# Recognizing a helical surface on an Hpt domain

A helical surface that mixes hydrocarbon with acidic groups poses a chemical problem: a partner must cover the nonpolar side chains without stripping water from charges it cannot compensate. The target here was such a surface on an Hpt domain-containing protein from an Actinomycetes bacterium, and the binder was a 90-residue helical miniprotein.

Target sequence: MFIAQNKNATGGGDGAGPLENDLGPEVYRELLTDFLSHLTSQLAAIKDAAATGDVPAARRMAHQIKGTALSFGAVHLDELADRLLRLDPDEGELLRLCAGDVEEEVGQLQAD

Starting binder: MDRERREIFEEFERKARERGLGEGELFFQRLILKVLLRRIPRENLERFRDYVLETLEELAETFRELGEHPEYLPEVLRRFLRRMERRYGR

This is the structural model for those sequences.
Amino acid sequence: MFIAQNKNATGGGDGAGPLENDLGPEVYRELLTDFLSHLTSQLAAIKDAAATGDVPAARRMAHQIKGTALSFGAVHLDELADRLLRLDPDEGELLRLCAGDVEEEVGQLQAD
Amino acid sequence: MDRERREIFEEFERKARERGLGEGELFFQRLILKVLLRRIPRENLERFRDYVLETLEELAETFRELGEHPEYLPEVLRRFLRRMERRYGR
């Protein structure tokens, strides 16, 4: 029963991060629920920032998102947060595009 | 969570805000505390509360560090869980 099958690195746990390996599936699911709920609030803040062109507000929220994304295995979300962090204050149009990408990714994570 | 655990949870959030923790750091505290409070037997809740109150500055620094280094979350949680087991038997 080797173990490729309980290999968390096999990708069988898409979105499985270090926390699931350390805590087991039941505790991880509780934390994941909290993470996704928090992410919904963070997404709303990013969308508000995009609507007003407020790049600094979006970057502050992206910093918070980046802080948790990898712990829950949300690698693509972490990449999107990095894109937001690289925005200059006068790049409101790029902010709107990135916010749409973040919204799509959050939806994918919640569907999982 | 029962009322006693909820009151402890809310008290610790207030104290963390008084020590200047922002929302990102408070998310880590809420997450960790939910796990720990679930595992502390009722008869040990007062002792746990006293322990946290005695260590508030150390805990605030830990959560500030998590805000800067979120990849530490699994290790930090593991350390708290081991410590709680040693002190309270789970």
């Amino acid at each position: 029963m080797f173990i490729a099958q309980n290999k968390n690195a096999t990708g069988g746990g898409d979105g499985a991060g270090p926390l699931e390996n350390d805590l087991g599936p039941e505790v991880y699911r509780e934390l994941l629920t909290d993470f996704l709920s928090h992410l919904t609030s963070q997404l709303a803040a990013i969308k508000d920032a995009a609507a007003t062109g407020d790049v600094p507000a979006a970057r502050r929220m992206a910093h918070q998102i980046k802080g948790t994304a990898l712990s829950f295995g949300a690698v693509h979300l972490d990449e999107l947060a990095d894109r937001l962090l690289r925005l200059d204050p006068d790049e409101g149009e790029l902010l709107r595009l990135c916010a749409g990408d973040v919204e799509e990714e959050v939806g994918q994570l919640q569907a999982d | 969570m029962d009322r006693e655990r909820r009151e402890i949870f809310e008290e610790f959030e207030r104290k963390a805000r008084e020590r200047g923790l922002g929302e990102g750091e408070l998310f880590f505290q809420r997450l960790i505390l939910k796990v720990l409070l679930r595992r502390i037997p009722r008869e040990n809740l007062e002792r746990f509360r006293d322990y946290v109150l005695e260590t508030l500055e150390e805990l605030a620094e830990t959560f500030r560090e998590l805000g800067e280094h979120p990849e530490y979350l699994p290790e930090v949680l593991r350390r708290f869980l081991r410590r709680m087991e040693r002190r309270y038997g789970r």

All structures were models, and computation rather than experiment decided whether a change strengthened, weakened or preserved binding. Each step introduced substitutions into the parent, the best binder up to that point.

## The contact faces of binder helices 2 and 4

Step 1 was p.Arg19Ala + p.Phe27Leu + p.Leu31Arg + p.Pro70Ile. Binder Phe27 had rested on target Phe35, His38 and Thr68, binder Leu31 on target Leu31 and Phe72, and binder Pro70 on target Gly67, with a backbone hydrogen bond to Ser71. Binder Arg19 had no stable contact. The variant scored far below the parent and yielded no reliable complex. Placing a charge against leucine and phenylalanine was one plausible cause.

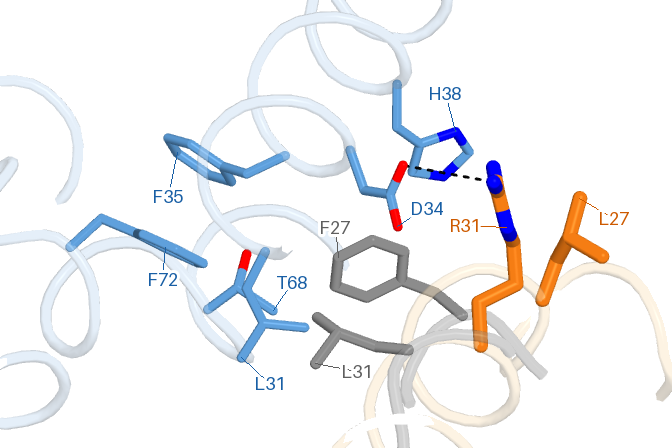
Binder p.Phe27Leu and p.Leu31Arg near target Leu31, Phe35, His38 and Phe72, with old side chains gray, new ones orange and target residues blue. Each close-up shows one of several predicted models, with close polar atoms joined by dashes; the description keeps to bonds found in a majority of the models.

Step 2 combined p.Phe27Gly + p.Val35Trp + p.Pro74Arg + p.Arg78Lys. Besides Phe27, this replaced binder Val35, which touched target Val27 and Leu31; Pro74, which touched target Pro18 and Leu19; and Arg78, salt-bridged to target Asp22. It ranked far lower, with no dependable binding arrangement. Lost aromatic surface, crowding or a misplaced charge could each have contributed.

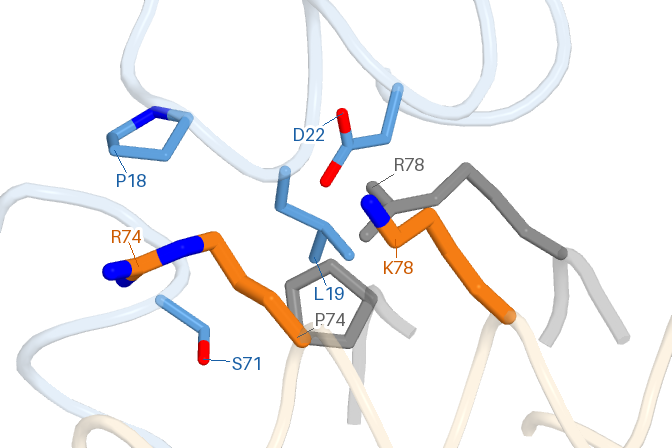
Binder p.Pro74Arg and p.Arg78Lys beside target Pro18, Leu19 and Asp22.

Step 3 tested p.Pro74Val alone, at the contact with target Pro18 and Leu19. Predicted affinity was about unchanged, and the parent was retained. Valine covered the same residues, but the binder shifted, gaining contacts at target His63 and Gln64 while losing others at Thr68, Asp34 and Leu19. These may have balanced out.

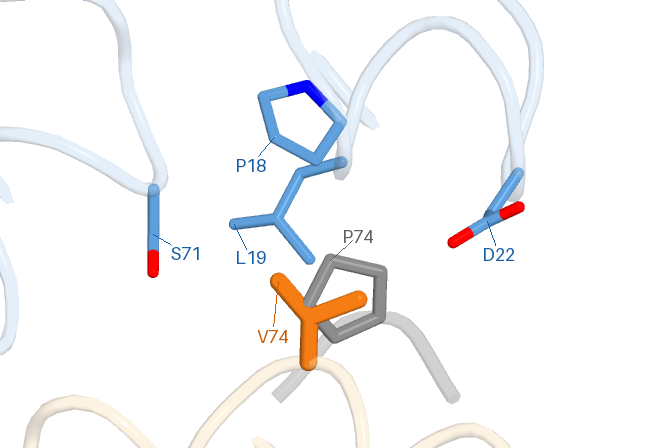
Binder p.Pro74Val beside target Pro18 and Leu19.

## The acidic edge and the leucines beside it

Step 4 introduced p.Arg38His + p.Thr62Val + p.Gly67Arg + p.Leu77Met. Binder Arg38 had formed a salt bridge with target Glu30, and Leu77 had lain against target Leu23. Binder Gly67 only grazed target His63, and Thr62 had no stable contact. The set scored far above the parent and replaced it.

The binder settled into a shifted position. Its His38 hydrogen-bonded to target Glu30 and packed against both that residue and Val27, while its Met77 lay on target Leu19 and its Val35 reached target Leu23. Binder Arg67 brushed target Gln64, and Val62 stayed uninvolved. A compact ring offering both packing and hydrogen bonding may have suited this boundary between polar and nonpolar surface, although no substitution could be credited individually.

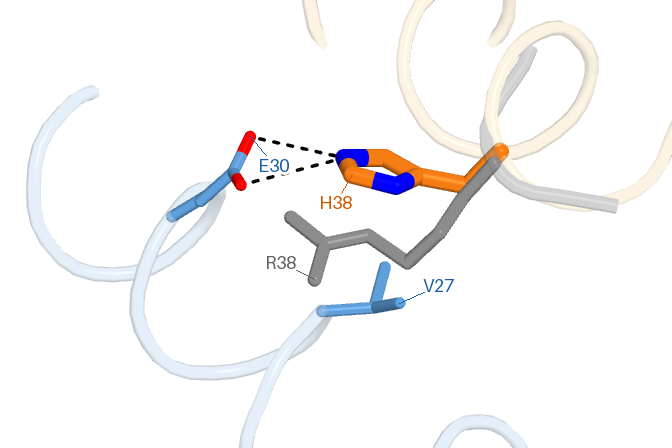
Binder p.Arg38His with target Val27 and Glu30, the old binder superimposed on the new pose.

In step 5, p.Leu31Gln + p.Leu73Met + p.Pro74Ala + p.Leu81Tyr altered binder Leu31, then against target Leu31, Asp34 and Phe72, and three positions on helix 4. Of these, Leu73 had touched target Leu19, Pro74 target Pro18 and Ser71, and Leu81, faintly, target Leu23. The combination was computed to be strongly unfavorable, and no credible complex emerged. A polar amide at 31 and a smaller side chain at 74 may both have weakened nonpolar packing.

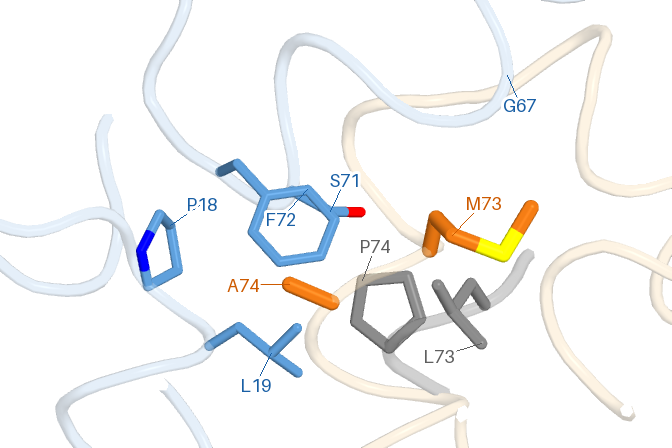
Binder p.Pro74Ala and p.Leu73Met near target Pro18, Leu19 and Ser71.

## The aromatic patch and its surroundings

Step 6 was p.Phe27Gln + p.Arg30Lys + p.Leu31Tyr + p.Pro74His. Binder Phe27 had covered target Phe35 and His38, and Arg30 had grazed target Asp34; binder Leu31 and Pro74 sat as in step 5. Predicted affinity was far lower, and the binder could not be placed with confidence. Tyrosine may have been too bulky for the leucine site, and glutamine a poor substitute for an aromatic ring.

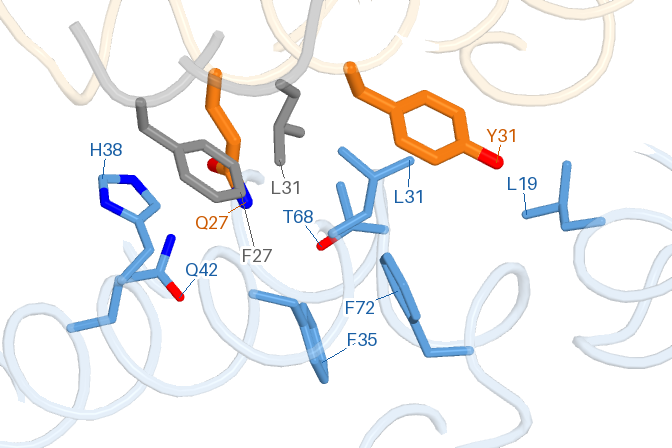
Binder p.Leu31Tyr and p.Phe27Gln near target Leu31, Phe35, His38 and Phe72.

Step 7, p.Glu71Tyr, changed a binder residue that just reached target Gly67. It ranked about level with the parent and was not kept. The tyrosine packed on target Lys66 and Gly67, but binder Pro74 lost target Ser71, so the added surface apparently brought no net benefit.

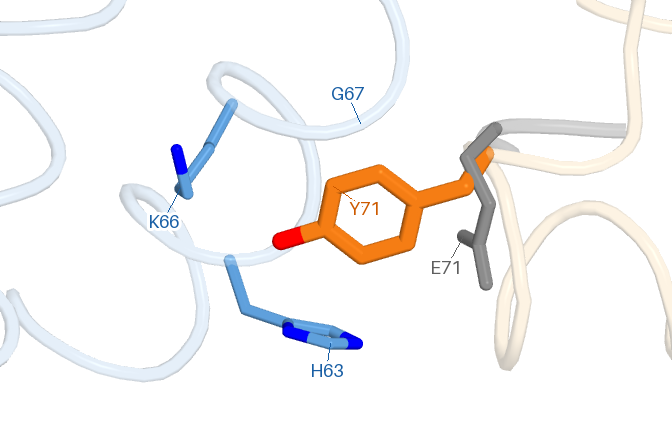
Binder p.Glu71Tyr beside target Lys66 and Gly67.

## Charged pairs and neighboring packing

Step 8 combined p.Glu23Asn + p.Arg39Met + p.Met77Leu + p.Arg78Lys. Binder Met77 had packed on target Leu19, and Arg78 had paired with target Asp22. Binder Glu23 had skimmed target His38, and Arg39 target Asp22 and Leu23. The changes were expected to hurt greatly. Leu77 and Lys78 barely reached their partners, Asn23 and Met39 made no lasting contact, and binder His38 lost target Glu30. Preserving hydrophobicity at 77 and charge at 78 seemed insufficient, perhaps because both replacements had less reach.

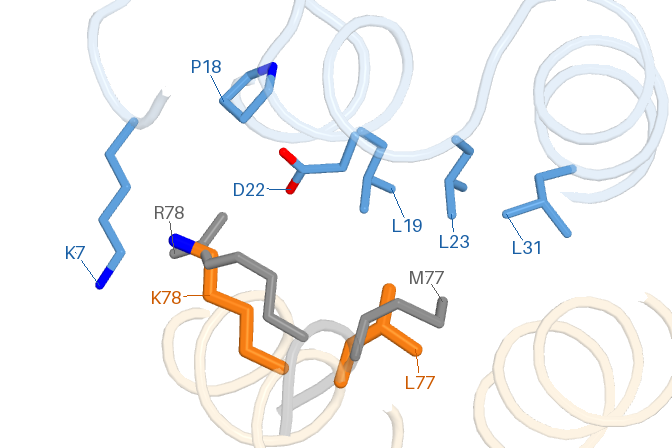
Binder p.Arg78Lys and p.Met77Leu near target Leu19, Asp22 and Leu23.

Step 9, p.Lys34Ile, replaced a binder lysine that packed on target Leu31 and formed a salt bridge with target Asp34. The variant scored below the parent. Isoleucine packed on target Glu30 and Leu31, and binder Arg39 gained a hydrogen bond to the target Asp22 backbone, but the salt bridge vanished, as did packing by binder Leu31 on target Asp34 and binder His38 on target Glu30. Lysine probably fitted better because it supplied both a hydrocarbon stem and a charged tip.

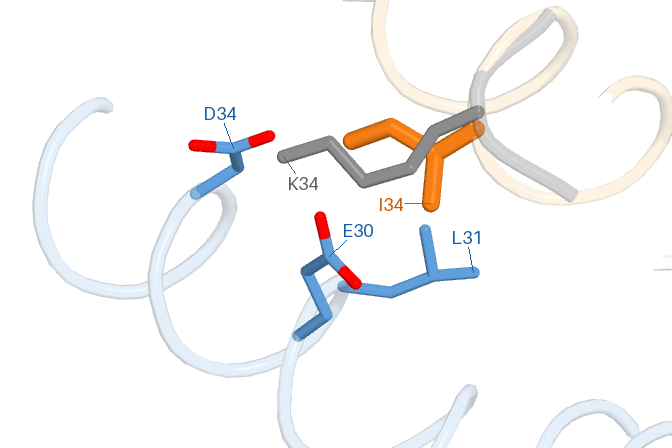
Binder p.Lys34Ile with target Glu30, Leu31 and Asp34.

Step 10 was p.Leu31Ser + p.Val35Lys. Both binder residues had lain against target Leu31, with position 31 also touching target Asp34 and Phe72, and position 35 target Leu23. The pair ranked far lower and gave no trustworthy complex. A small hydroxyl and a charged amine were presumably poor cover for this hydrocarbon patch.

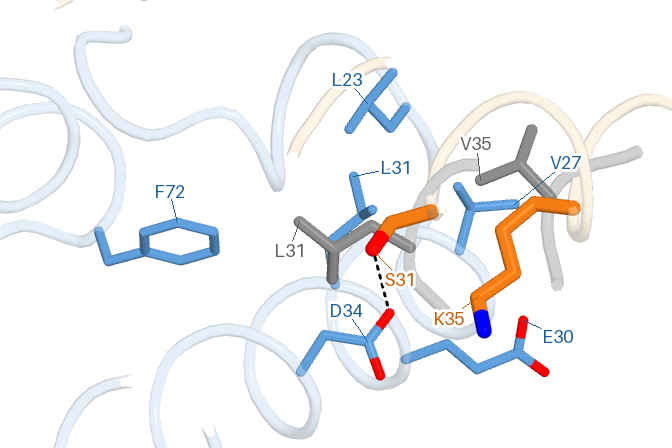
Binder p.Val35Lys and p.Leu31Ser near target Leu23, Leu31 and Phe72.

Step 11 returned to p.Pro74Val, in a parent whose Pro74 touched target Pro18 and Ser71. The substitution was computed to be favorable and was carried forward. Valine kept those contacts and added target Leu19, although binder Leu73 lost that residue and binder Arg78 stopped packing on target Asp22. In step 3, proline had already touched Leu19; the shift at step 4 may have opened a gap for valine to fill.

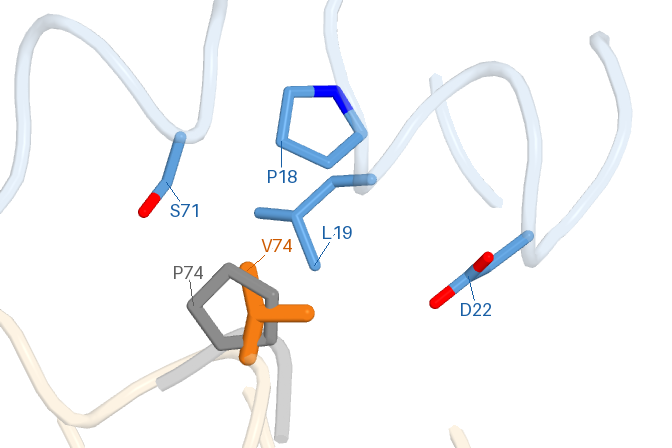
Binder p.Pro74Val with target Pro18, Leu19 and Ser71.

Step 12 paired p.Lys34Arg + p.Glu68Tyr. Binder Lys34 had lain along target Glu30 and Leu31 while bridging to Asp34, and binder Glu68 had grazed target His63. Predicted affinity was much lower, with no well-defined complex. Positive charge at 34 was thus no guarantee, though either the broader guanidinium group or the tyrosine could have been responsible.

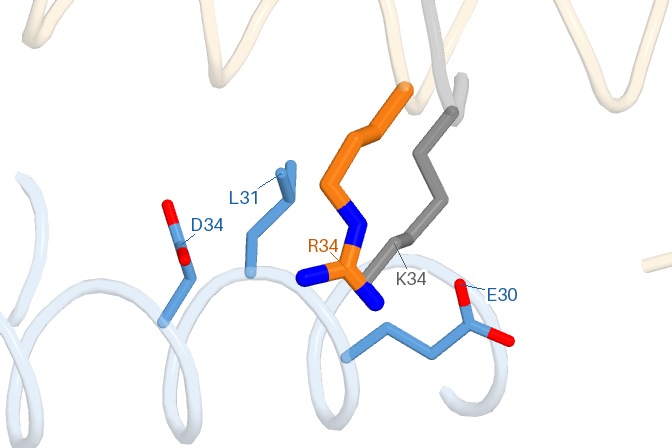
Binder p.Lys34Arg near target Glu30, Leu31 and Asp34.

## The rings of binder helix 2

Step 13 introduced p.Phe28Asn + p.His38Asn + p.Glu71Tyr + p.Met77Tyr. Binder Phe28 had rested on target Thr68, and His38 had touched target Val27 while hydrogen-bonding to Glu30. Binder Glu71 lightly touched target Gly67, and Met77 target Leu19 and Leu31. The variant scored far below the parent and had no reliable placement. Since Tyr71 had been tolerated earlier, the lost rings or the bulk at 77 were likelier causes.

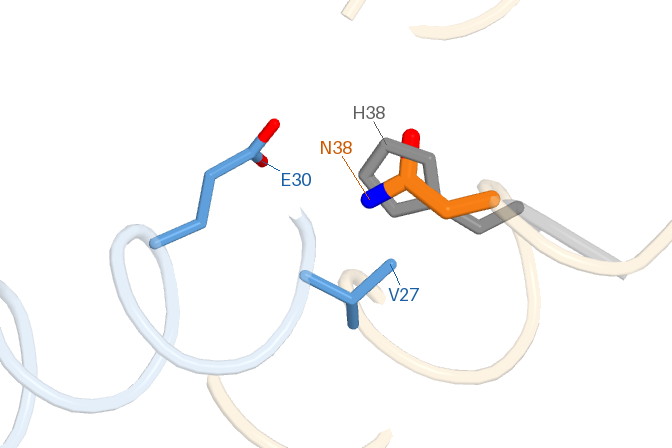
Binder p.His38Asn with target Val27 and Glu30, the variant overlaid on the parent's pose.

Step 14, p.Phe28Tyr + p.Leu31Ala + p.His38Tyr + p.Arg39Pro, changed the same two rings, along with binder Leu31, against target Leu31 and Phe72, and Arg39, which had no stable partner. It ranked far lower, without a convincing complex. Alanine may have left a cavity, and proline may have distorted the helix.

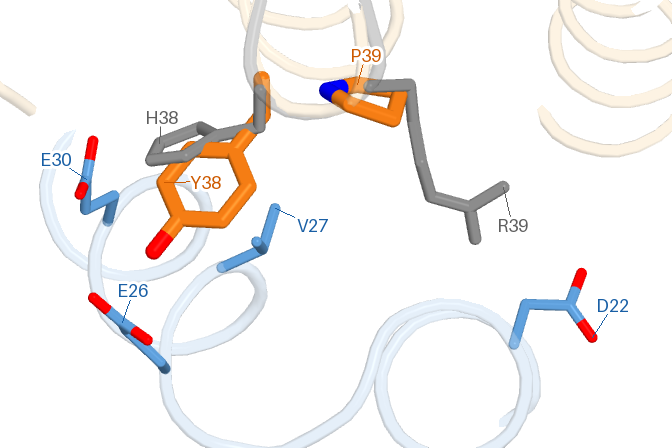
Binder p.His38Tyr and p.Arg39Pro near target Asp22, Val27 and Glu30, overlaid on the parent's pose.

Step 15 was p.Phe27Thr + p.His38Lys, replacing the binder rings that faced target Phe35 and His38 at one end of the helix and target Val27 and Glu30 at the other. The pair was computed to be highly unfavorable, and the binding arrangement was uncertain. Lysine could in principle pair with glutamate, but neither replacement offered a flat packing surface.

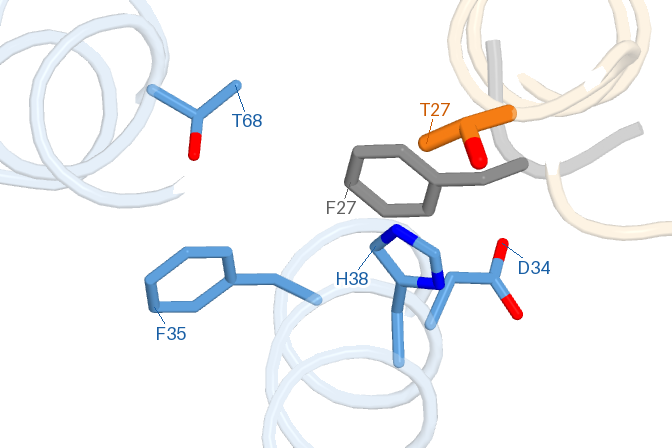
Binder p.Phe27Thr near target Phe35, His38 and Thr68, overlaid on the parent's pose.

## The periphery

Step 16, p.Ile40Ala + p.Tyr72Lys, altered a loop residue and a helix 4 residue of the binder, neither in steady contact with the target. It scored above the parent and succeeded it. The new side chains made no steady contact either, so the interface did not explain the gain.

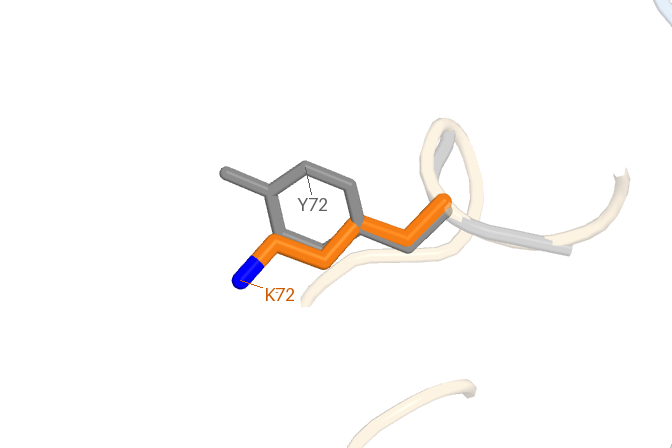
Binder p.Tyr72Lys, with no target residue close enough to be drawn.

Step 17 was p.Arg39Asn + p.Glu71Ser. Binder Arg39 had brushed target Asp22, and Glu71 had shared a backbone-to-backbone hydrogen bond with target Gly67. Predicted affinity held roughly steady, and the parent stayed. Ser71 kept that bond, which needed no particular side chain, while Asn39 grazed target Met1. Added contacts elsewhere, at target Asp34 and His63, brought no evident benefit.

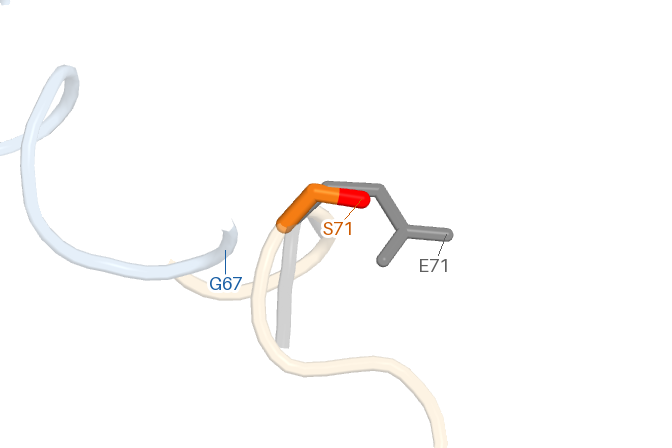
Binder p.Glu71Ser beside target Gly67.

## The interface as a whole

The best design came from step 16 and carried p.Arg38His + p.Ile40Ala + p.Thr62Val + p.Gly67Arg + p.Tyr72Lys + p.Pro74Val + p.Leu77Met. It ranked far higher than the starting binder, and its interface was modelled with confidence.

Final binder: MDRERREIFEEFERKARERGLGEGELFFQRLILKVLLHRAPRENLERFRDYVLETLEELAEVFRELREHPEKLVEVMRRFLRRMERRYGR

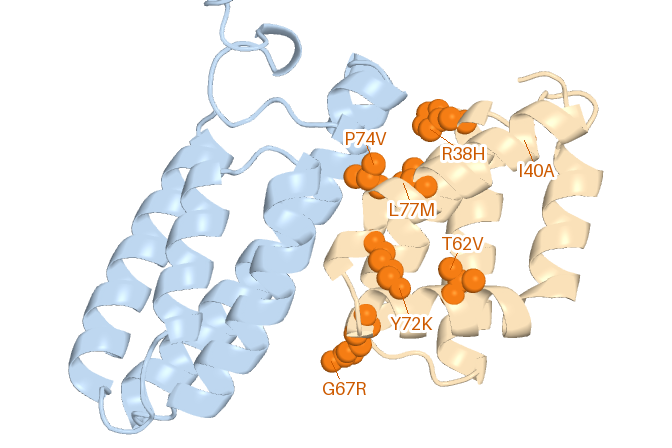
The final complex, with the target pale blue, the binder pale orange and side chains differing from the start as orange spheres.

The predictions favored a nonpolar center on binder helix 2: aromatic Phe27 against target Phe35 and His38, Phe28 against target Thr68, and aliphatic Leu31 and Val35 over target Leu31, Phe72 and Leu23. At the acidic edge, they favored binder Lys34 and Arg78 paired with target Asp34 and Asp22, and binder His38 spanning target Val27 and Glu30. On helix 4, binder Val74 and Met77 supplied nonpolar cover around target Pro18 and Leu19, while position 71 tolerated varied side chains.

The changes to avoid were polar, charged or differently sized residues in the center, removal of the charge at 34, and loss of reach at 77 and 78. Only the preferences at 34 and 74 and the tolerance at 71 rested on single substitutions, and the predicted benefit of Val74 depended on the rest of the binder.